The target is a DUF493 domain-containing protein from Campylobacterales, possibly a single domain of it.

Target sequence: MVDLNKEKLKLDYPCSWVYKIVILQDDNAKKIVKDVLGGRTHTLKASKTSKKGKFASFNIDLIVHNDEDRTYLYEILGKHSQIKMVL

Starting nanobody, numbered sequentially along the chain: QVKLQESGGGLVQPGGSLRLSCASSVPVSRFKVNGWYRQAPGKQRELVAGINDGGFTLYADSVKGRFTISRDDAKNTVFLQMNSLTTEDTAVYYCNAILLGSRYLPRYWGQGTQVTVSS

Folding the sequences together gives this model.
Amino acid sequence: MVDLNKEKLKLDYPCSWVYKIVILQDDNAKKIVKDVLGGRTHTLKASKTSKKGKFASFNIDLIVHNDEDRTYLYEILGKHSQIKMVL
Amino acid sequence: QVKLQESGGGLVQPGGSLRLSCASSVPVSRFKVNGWYRQAPGKQRELVAGINDGGFTLYADSVKGRFTISRDDAKNTVFLQMNSLTTEDTAVYYCNAILLGSRYLPRYWGQGTQVTVSS
């Protein structure tokens, strides 16, 4: 049995990181992500798992610089009222 | 340190029901997101259901209408009610939790519980 909690987070910063967000299907993902990230460079792509009737998911790929940066991005994405979940 | 322990798996006939439980060593009210994932042999682990701290839920298309995720803060447990099971639901089911408010974004997994659907 593989202990999934023992898979160590071995990040050599700066590195690429992906956040998956869930929003309402009709909401504008680009506008929402711009509200949160401002001018921070990223790639935004719809996810193939976004088949929930009224919801869509998107992957946000960007460069993170350290553990605090990575964790902070998760928090600010999760605080946005139109982002229902950050996975 | 967060520990998650699944229970409630087992062998069930098609059309049957199971309720999975995920007991947490810390109050579940501290989690921003809880999820259930599953992994069948030779397949990638997939999200089955998720719930956030506001009660918003989402489900994979393959389980929509049949499965229900819930959190019970008083019991310190996250549940997955699974109804109308089919052989395609056979997998190891893992609970998952995301805890915020630390310098790290810790993602925690249980050890898994086997669900087998066969006649």

Nothing here is measured in a lab: both the structures and the effect assigned to each mutation are computer predictions.

What happens when the nanobody's CDR2 takes Gly50Leu and Ile51Tyr together? Predicted binding is much weaker. Both original residues only graze the target's Met85, and the mutant cannot be placed reliably on the target. The added bulk may crowd this spot or disturb the loop, though either mutation could be responsible. The starting design remains the current lead.

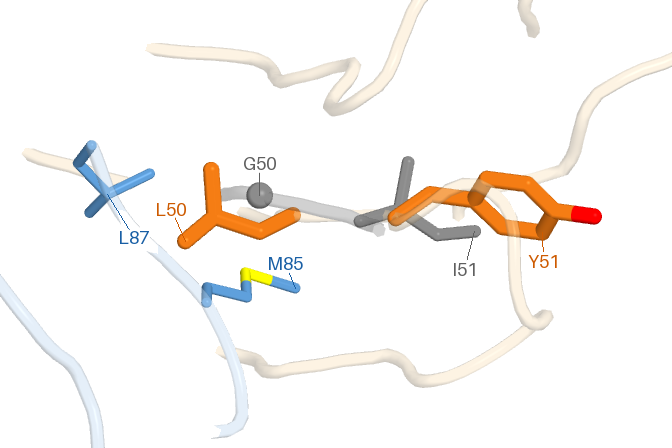
Gly50Leu and Ile51Tyr near the target's Met85 and Leu87, with old side chains in gray, new ones in orange and target residues in blue. Here and below, any dashes link polar atoms that lie close in one sampled model; the text follows the consensus of the predictions, so the two can differ.

How does Phe56Tyr in CDR2 fare alongside Tyr108Thr in CDR3? Predicted binding is reduced. The binder's Phe56 rests against the target's strand residues Phe55, Lys84 and Met85, whereas Tyr108 just brushes the target's Asn5. The mutant has no dependable pose. An added hydroxyl may be unwelcome on that largely nonpolar patch, but the pair cannot be separated.

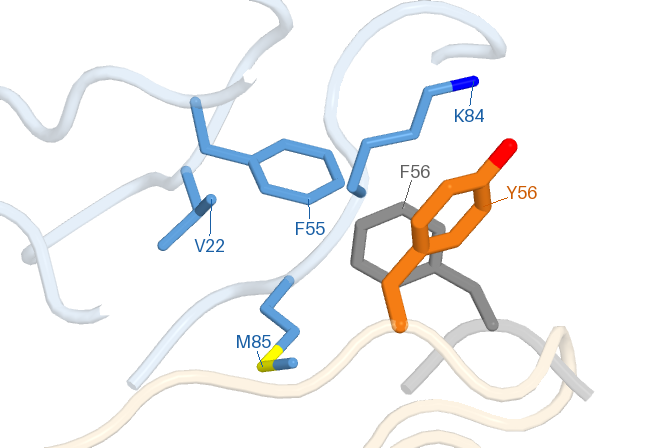
Phe56Tyr beside the target's Val22, Phe55, Lys84 and Met85.

What about Val33Met in CDR1 with Leu58Tyr in CDR2? This mutant is a poorer predicted binder. The binder's Val33 and Leu58 both lie against the target's Met85, and Leu58 also reaches its Val22. Both replacements are larger and might overfill the space, although the mutant's placement is too uncertain to show this.

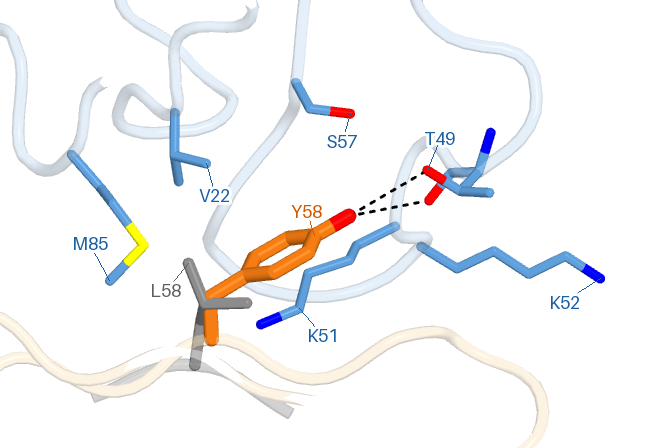
Leu58Tyr among target residues including Val22, Lys51 and Met85.

What comes of pairing Asn52Lys in CDR2 with Tyr108Arg in CDR3? Predicted binding is improved. Like the asparagine, the binder's Lys52 hydrogen bonds to the backbone of the target's Lys84 and lies on Met85, and position 108 still only skims the target's Asn5. The pose shifts, however, bringing the binder's Leu58, Leu100 and Pro106 against the target's Phe55, Thr71 and Trp17, respectively. That broader fit may explain the gain, which belongs to the two mutations jointly. Both are carried forward in the current lead.

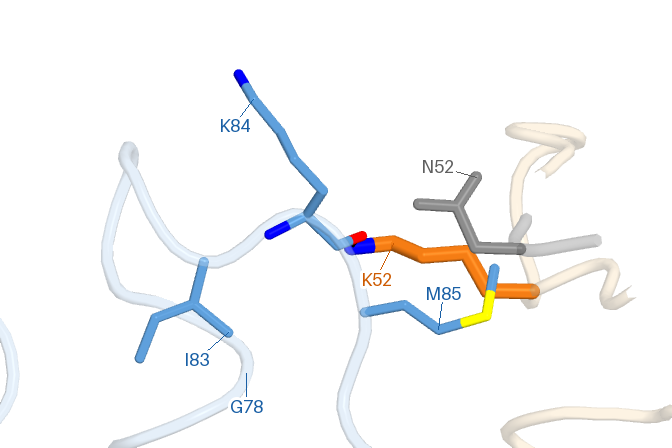
Asn52Lys with the target's Gly78, Ile83, Lys84 and Met85.

How do Lys52Arg and the CDR3 mutation Ile98Asp affect this design? The modelled interaction gets weaker. Arg52 keeps the bond to the target's Lys84 backbone but leaves Met85. Ile98 touches the target's Tyr74 and Leu87, while Asp98 stays on Tyr74, adding a hydrogen bond, and gives up Leu87. The binder's Arg107 moves its hydrogen bond from the target's Leu87 backbone to Val86, and Leu100 loses the target's Thr71. One new polar bond may be poor compensation for lost packing and a charge in nonpolar surroundings.

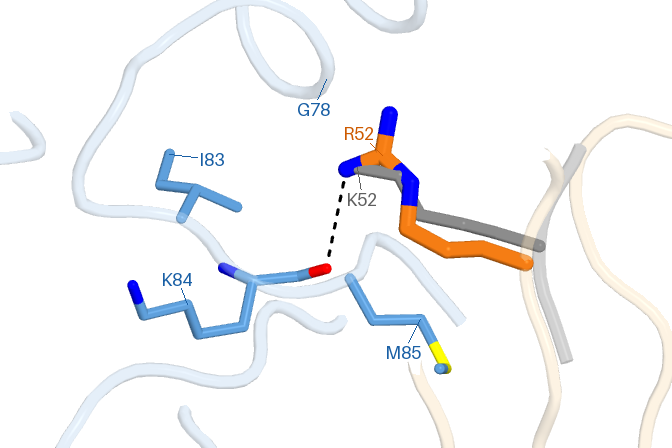
Lys52Arg next to the target's Gly78, Ile83, Lys84 and Met85.

What does Val33Thr do alone? It gives a predicted loss. Threonine has nearly valine's shape and still sits on the target's Met85, but it swaps a methyl for a hydroxyl, and the binder's Leu100 slips off the target's Thr71. Since this is the only mutation, the likely lesson is that position 33 prefers a fully nonpolar side chain.

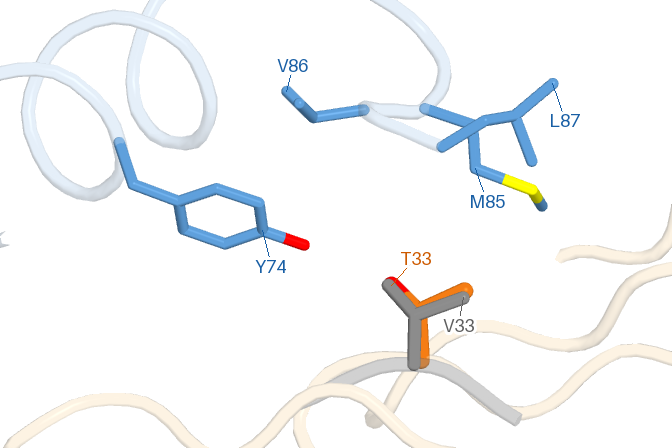
Val33Thr near the target's Tyr74, Met85, Val86 and Leu87.

What if CDR3 receives Arg107Asp and Arg108Tyr? Predicted binding is sharply reduced. In the current lead, Arg107 hydrogen bonds to the backbone of Leu87, the target's last residue, and Arg108 hardly meets its Asn5. No trustworthy pose emerges for the mutant. Aspartate is short and cannot donate a hydrogen bond as arginine does, so position 107 is a reasonable suspect, though it is not changed alone.

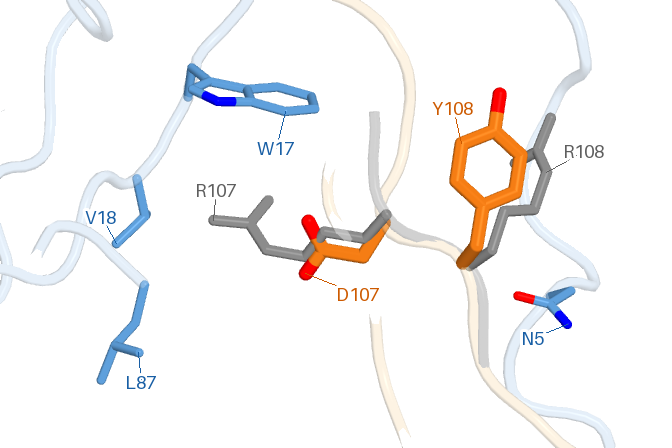
Arg107Asp and Arg108Tyr, laid onto the earlier design's pose, with the target's Asn5, Trp17, Val18 and Leu87.

Where do Lys32Ser in CDR1 and Phe56Met in CDR2 take the design? Predicted binding is weaker. The long Lys32 lies against the target's Tyr74, whereas serine finds no lasting partner. Met56 keeps the target's Lys84 and Met85 but loses its Phe55. The binder's Leu47 and Leu100 also part from the target's Leu87 and Thr71. The binder's Tyr104 gains a backbone hydrogen bond to the target's Arg70, apparently too little to offset the lost packing.

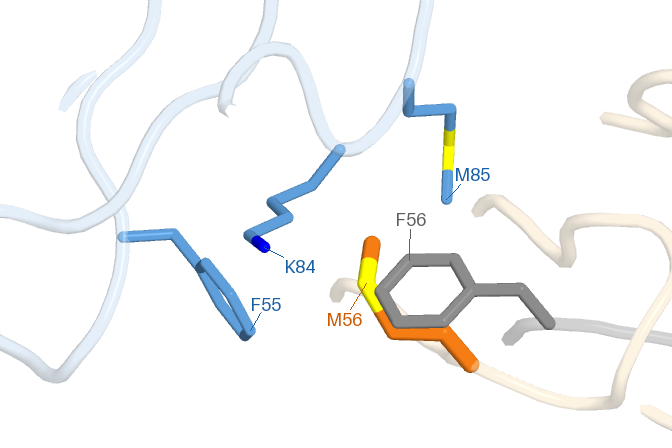
Phe56Met beside the target's Phe55, Lys84 and Met85.

What is the effect of Pro106Arg in CDR3? It brings a large predicted gain. Proline rests on the target's Trp17, while arginine only brushes its Glu7 and Leu9, so the new side chain's contacts explain little. The telling change is next door, where the binder's Leu105 gains a backbone hydrogen bond to the target's Arg70 and settles on Tyr74. Proline restricts backbone geometry, and removing it may let the loop fit this helix more closely. Pro106Arg joins the current lead.

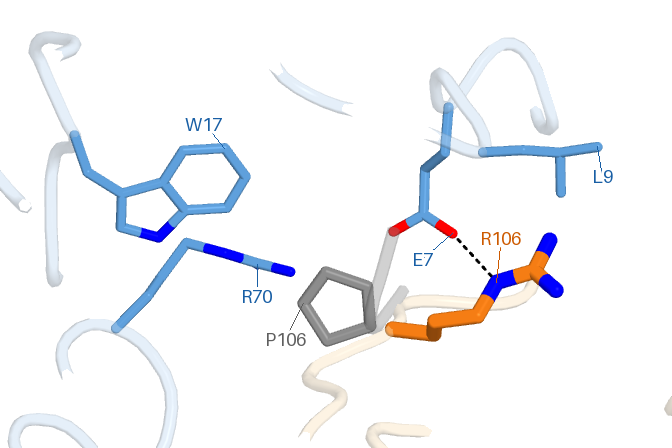
Pro106Arg with the target's Glu7, Leu9, Trp17 and Arg70.

Does Gly101Thr, also in CDR3, make a difference? Predicted binding is essentially unchanged. Glycine and threonine alike make only glancing contact with the target's Thr71. The position seems to have room for a small side chain but little for it to hold, and the current lead keeps glycine.

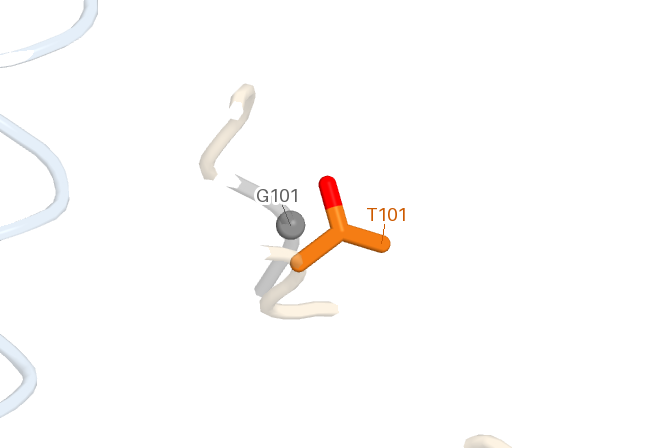
Gly101Thr, with no target residue close enough to be drawn.

And what of Arg108Leu? The modelled interaction stays about the same. Arg108 now lies against the target's Asn5, while leucine just grazes its Glu7. The binder's Arg106 picks up the target's Leu9, but framework residues Tyr94 and Trp109 lose the target's Leu4, and Trp109 also loses packing on Asn5. These contacts near the target's N-terminus appear to be negotiable. The mutation is not kept.

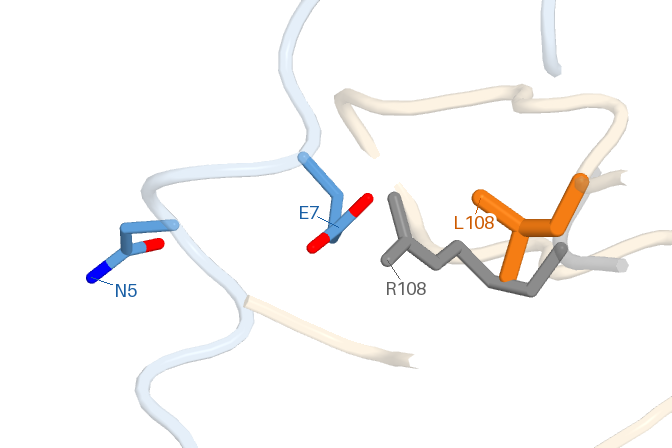
Arg108Leu near the target's Asn5 and Glu7.

How does CDR3 respond to Ile98Thr with Leu100Phe? Predicted binding is reduced. Thr98 holds the target's Tyr74 but no longer reaches Leu87, and Phe100 covers the same helix residues as leucine: Thr71, Tyr74 and Glu75. Elsewhere, the binder's Val33 gains the target's Leu87, and Leu105 and Arg107 gain its Trp17, so more contacts need not mean a better design. Both polar replacements of Ile98 lose Leu87, hinting that isoleucine's nonpolar reach matters, but neither is tested alone.

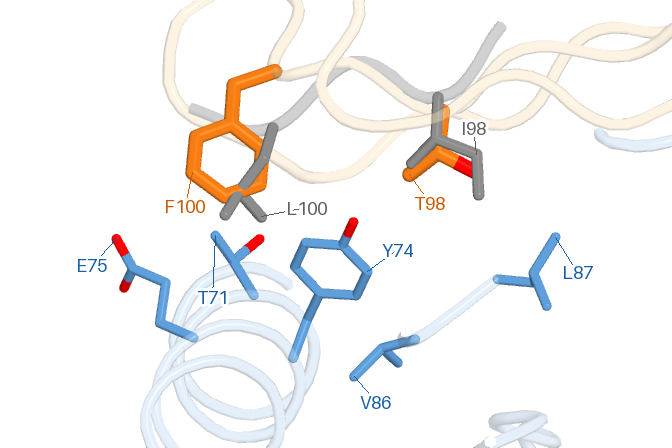
Ile98Thr and Leu100Phe against the target's Thr71, Tyr74, Glu75, Val86 and Leu87.

What happens when Val33Thr is combined with Arg103Thr in CDR3? The mutant is a far poorer predicted binder. Thr33 again stays on the target's Met85. Arg103 packs against the target's Glu68 and forms a salt bridge with it, whereas the short, neutral threonine has no stable contact. Val33Thr alone is unfavorable in an earlier lead, and losing the charge pair plausibly adds to that cost.

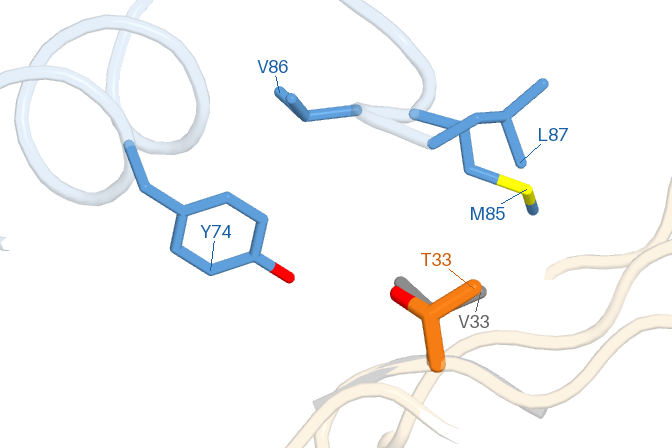
Val33Thr with the target's Tyr74, Met85, Val86 and Leu87.

What do Gly54Asn in CDR2 and Tyr104Arg in CDR3 do together? Predicted binding is stronger. Position 54 has no persistent target contact before or after. Tyr104 only skims the target's Thr71, but Arg104 lies against its Asp67 and forms a salt bridge, despite the nearby positive charge of the target's Arg70. The binder's Lys52 also switches its hydrogen bond from the target's Lys84 backbone to that of Gly78. The salt bridge is the most visible explanation, though Asn54 could contribute by shaping its loop. Both mutations enter the current lead.

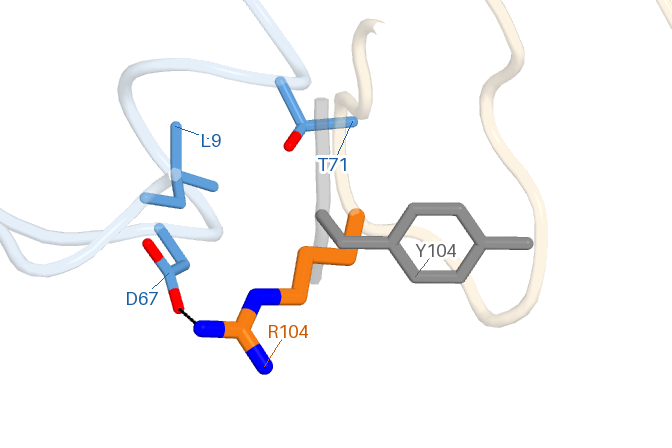
Tyr104Arg beside the target's Leu9, Asp67 and Thr71.

How does Leu105Phe fare in CDR3? The result is a predicted loss. Phenylalanine keeps leucine's backbone hydrogen bonds to the target's Arg70 and Thr71 and its packing on those residues and Tyr74, and it adds Trp17. Yet the binder's Lys52 comes off the target's Met85, and Arg104 no longer packs against Asp67. The larger ring may nudge the nanobody out of its best fit.

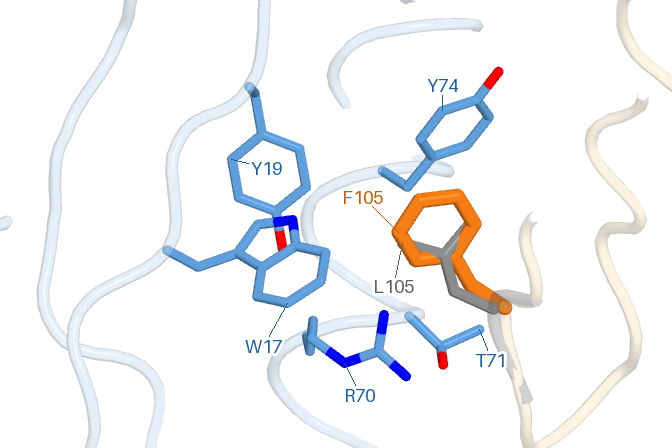
Leu105Phe among the target's Trp17, Tyr19, Arg70, Thr71 and Tyr74.

What follows from Ile51Leu in CDR2 plus Arg108Tyr? Predicted binding is about unchanged. Leu51 grazes the target's Met85 as isoleucine does, and Tyr108 touches its Asn5 more lightly than arginine. The binder's Arg103 regains a salt bridge with the target's Glu68, absent in the current lead. Arg104 gains a backbone hydrogen bond to the target's Thr71 and moves away from Arg70, but loses packing on Asp67. These trades seem to cancel, and neither mutation is kept. Tyrosine being tolerated here also strengthens the suspicion that Arg107Asp drives the earlier loss.

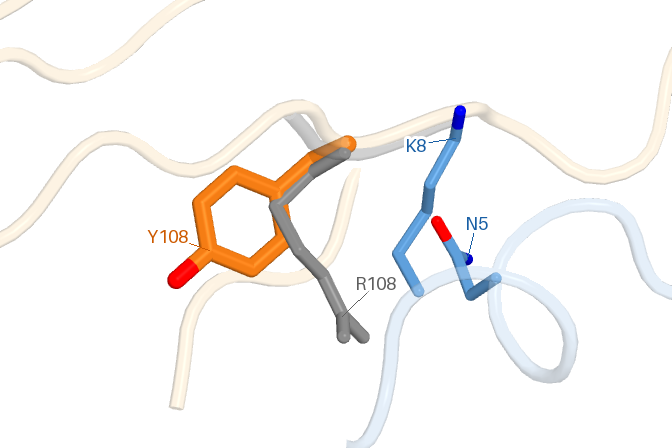
Arg108Tyr near the target's Asn5 and Lys8.

What does Leu58Asp do in CDR2? The modelled interaction gets much weaker. Leucine nestles against the target's Val22 and Phe55, and with aspartate the complex has no reliable pose. Pressing a carboxylate against nonpolar side chains means stripping away its water with little in return, which probably explains this single mutation's large effect.

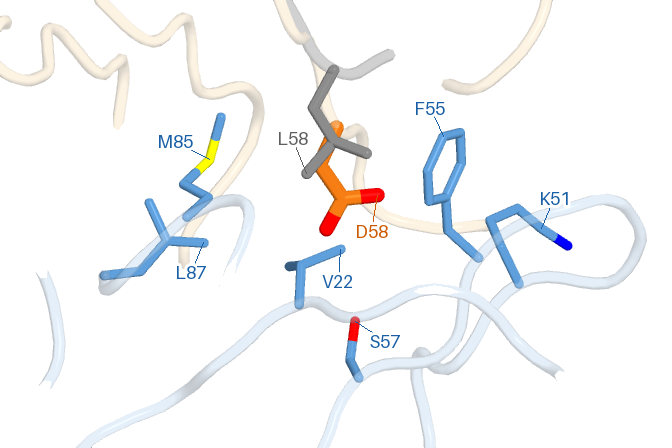
Leu58Asp among target residues including Val22, Phe55, Met85 and Leu87.

The best design overall carries Asn52Lys, Gly54Asn, Tyr104Arg, Pro106Arg and Tyr108Arg. It is a far better predicted binder than the starting nanobody, and its interface is modelled with confidence.

Final sequence: QVKLQESGGGLVQPGGSLRLSCASSVPVSRFKVNGWYRQAPGKQRELVAGIKDNGFTLYADSVKGRFTISRDDAKNTVFLQMNSLTTEDTAVYYCNAILLGSRRLRRRWGQGTQVTVSS

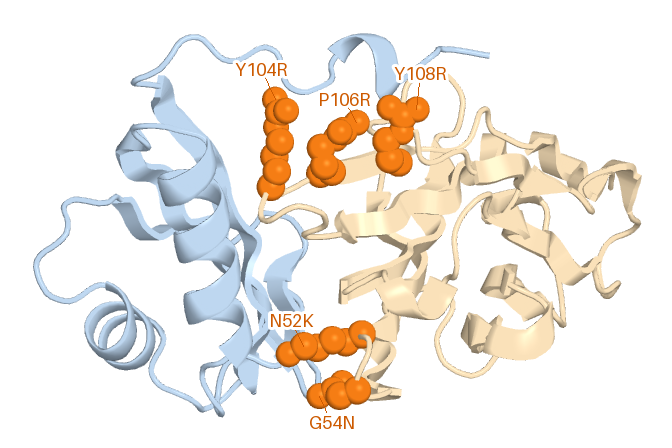
The whole final complex, with the target in pale blue, the binder in pale orange and the side chains that differ from the start as orange spheres.

For this target, the predictions favor nonpolar side chains on the strand surface formed by its Val22, Phe55, Met85 and Leu87, supplied by the binder's Val33, Leu47, Phe56 and Leu58. Along the target's helix, they favor the binder's Ile98, Leu100 and Leu105 around Tyr74, with Lys32 long enough to join them. Replacing proline with arginine at 106 appears to help Leu105 settle there and bond to the target's Arg70.

Around that core, the predictions favor long, positive side chains on the binder: Lys52 and Arg107 for hydrogen bonds to the target's backbone, and arginines at 103 and 104 within reach of its Glu68 and Asp67. Binder positions 101 and 108 look tolerant. The clearest things to avoid are a polar group at 33, a negative charge at 58 and an aromatic ring at 105. On the less certain evidence of paired mutations, the predictions also disfavor bulk at 50 and 51, polar residues at 98 and an acid at 107.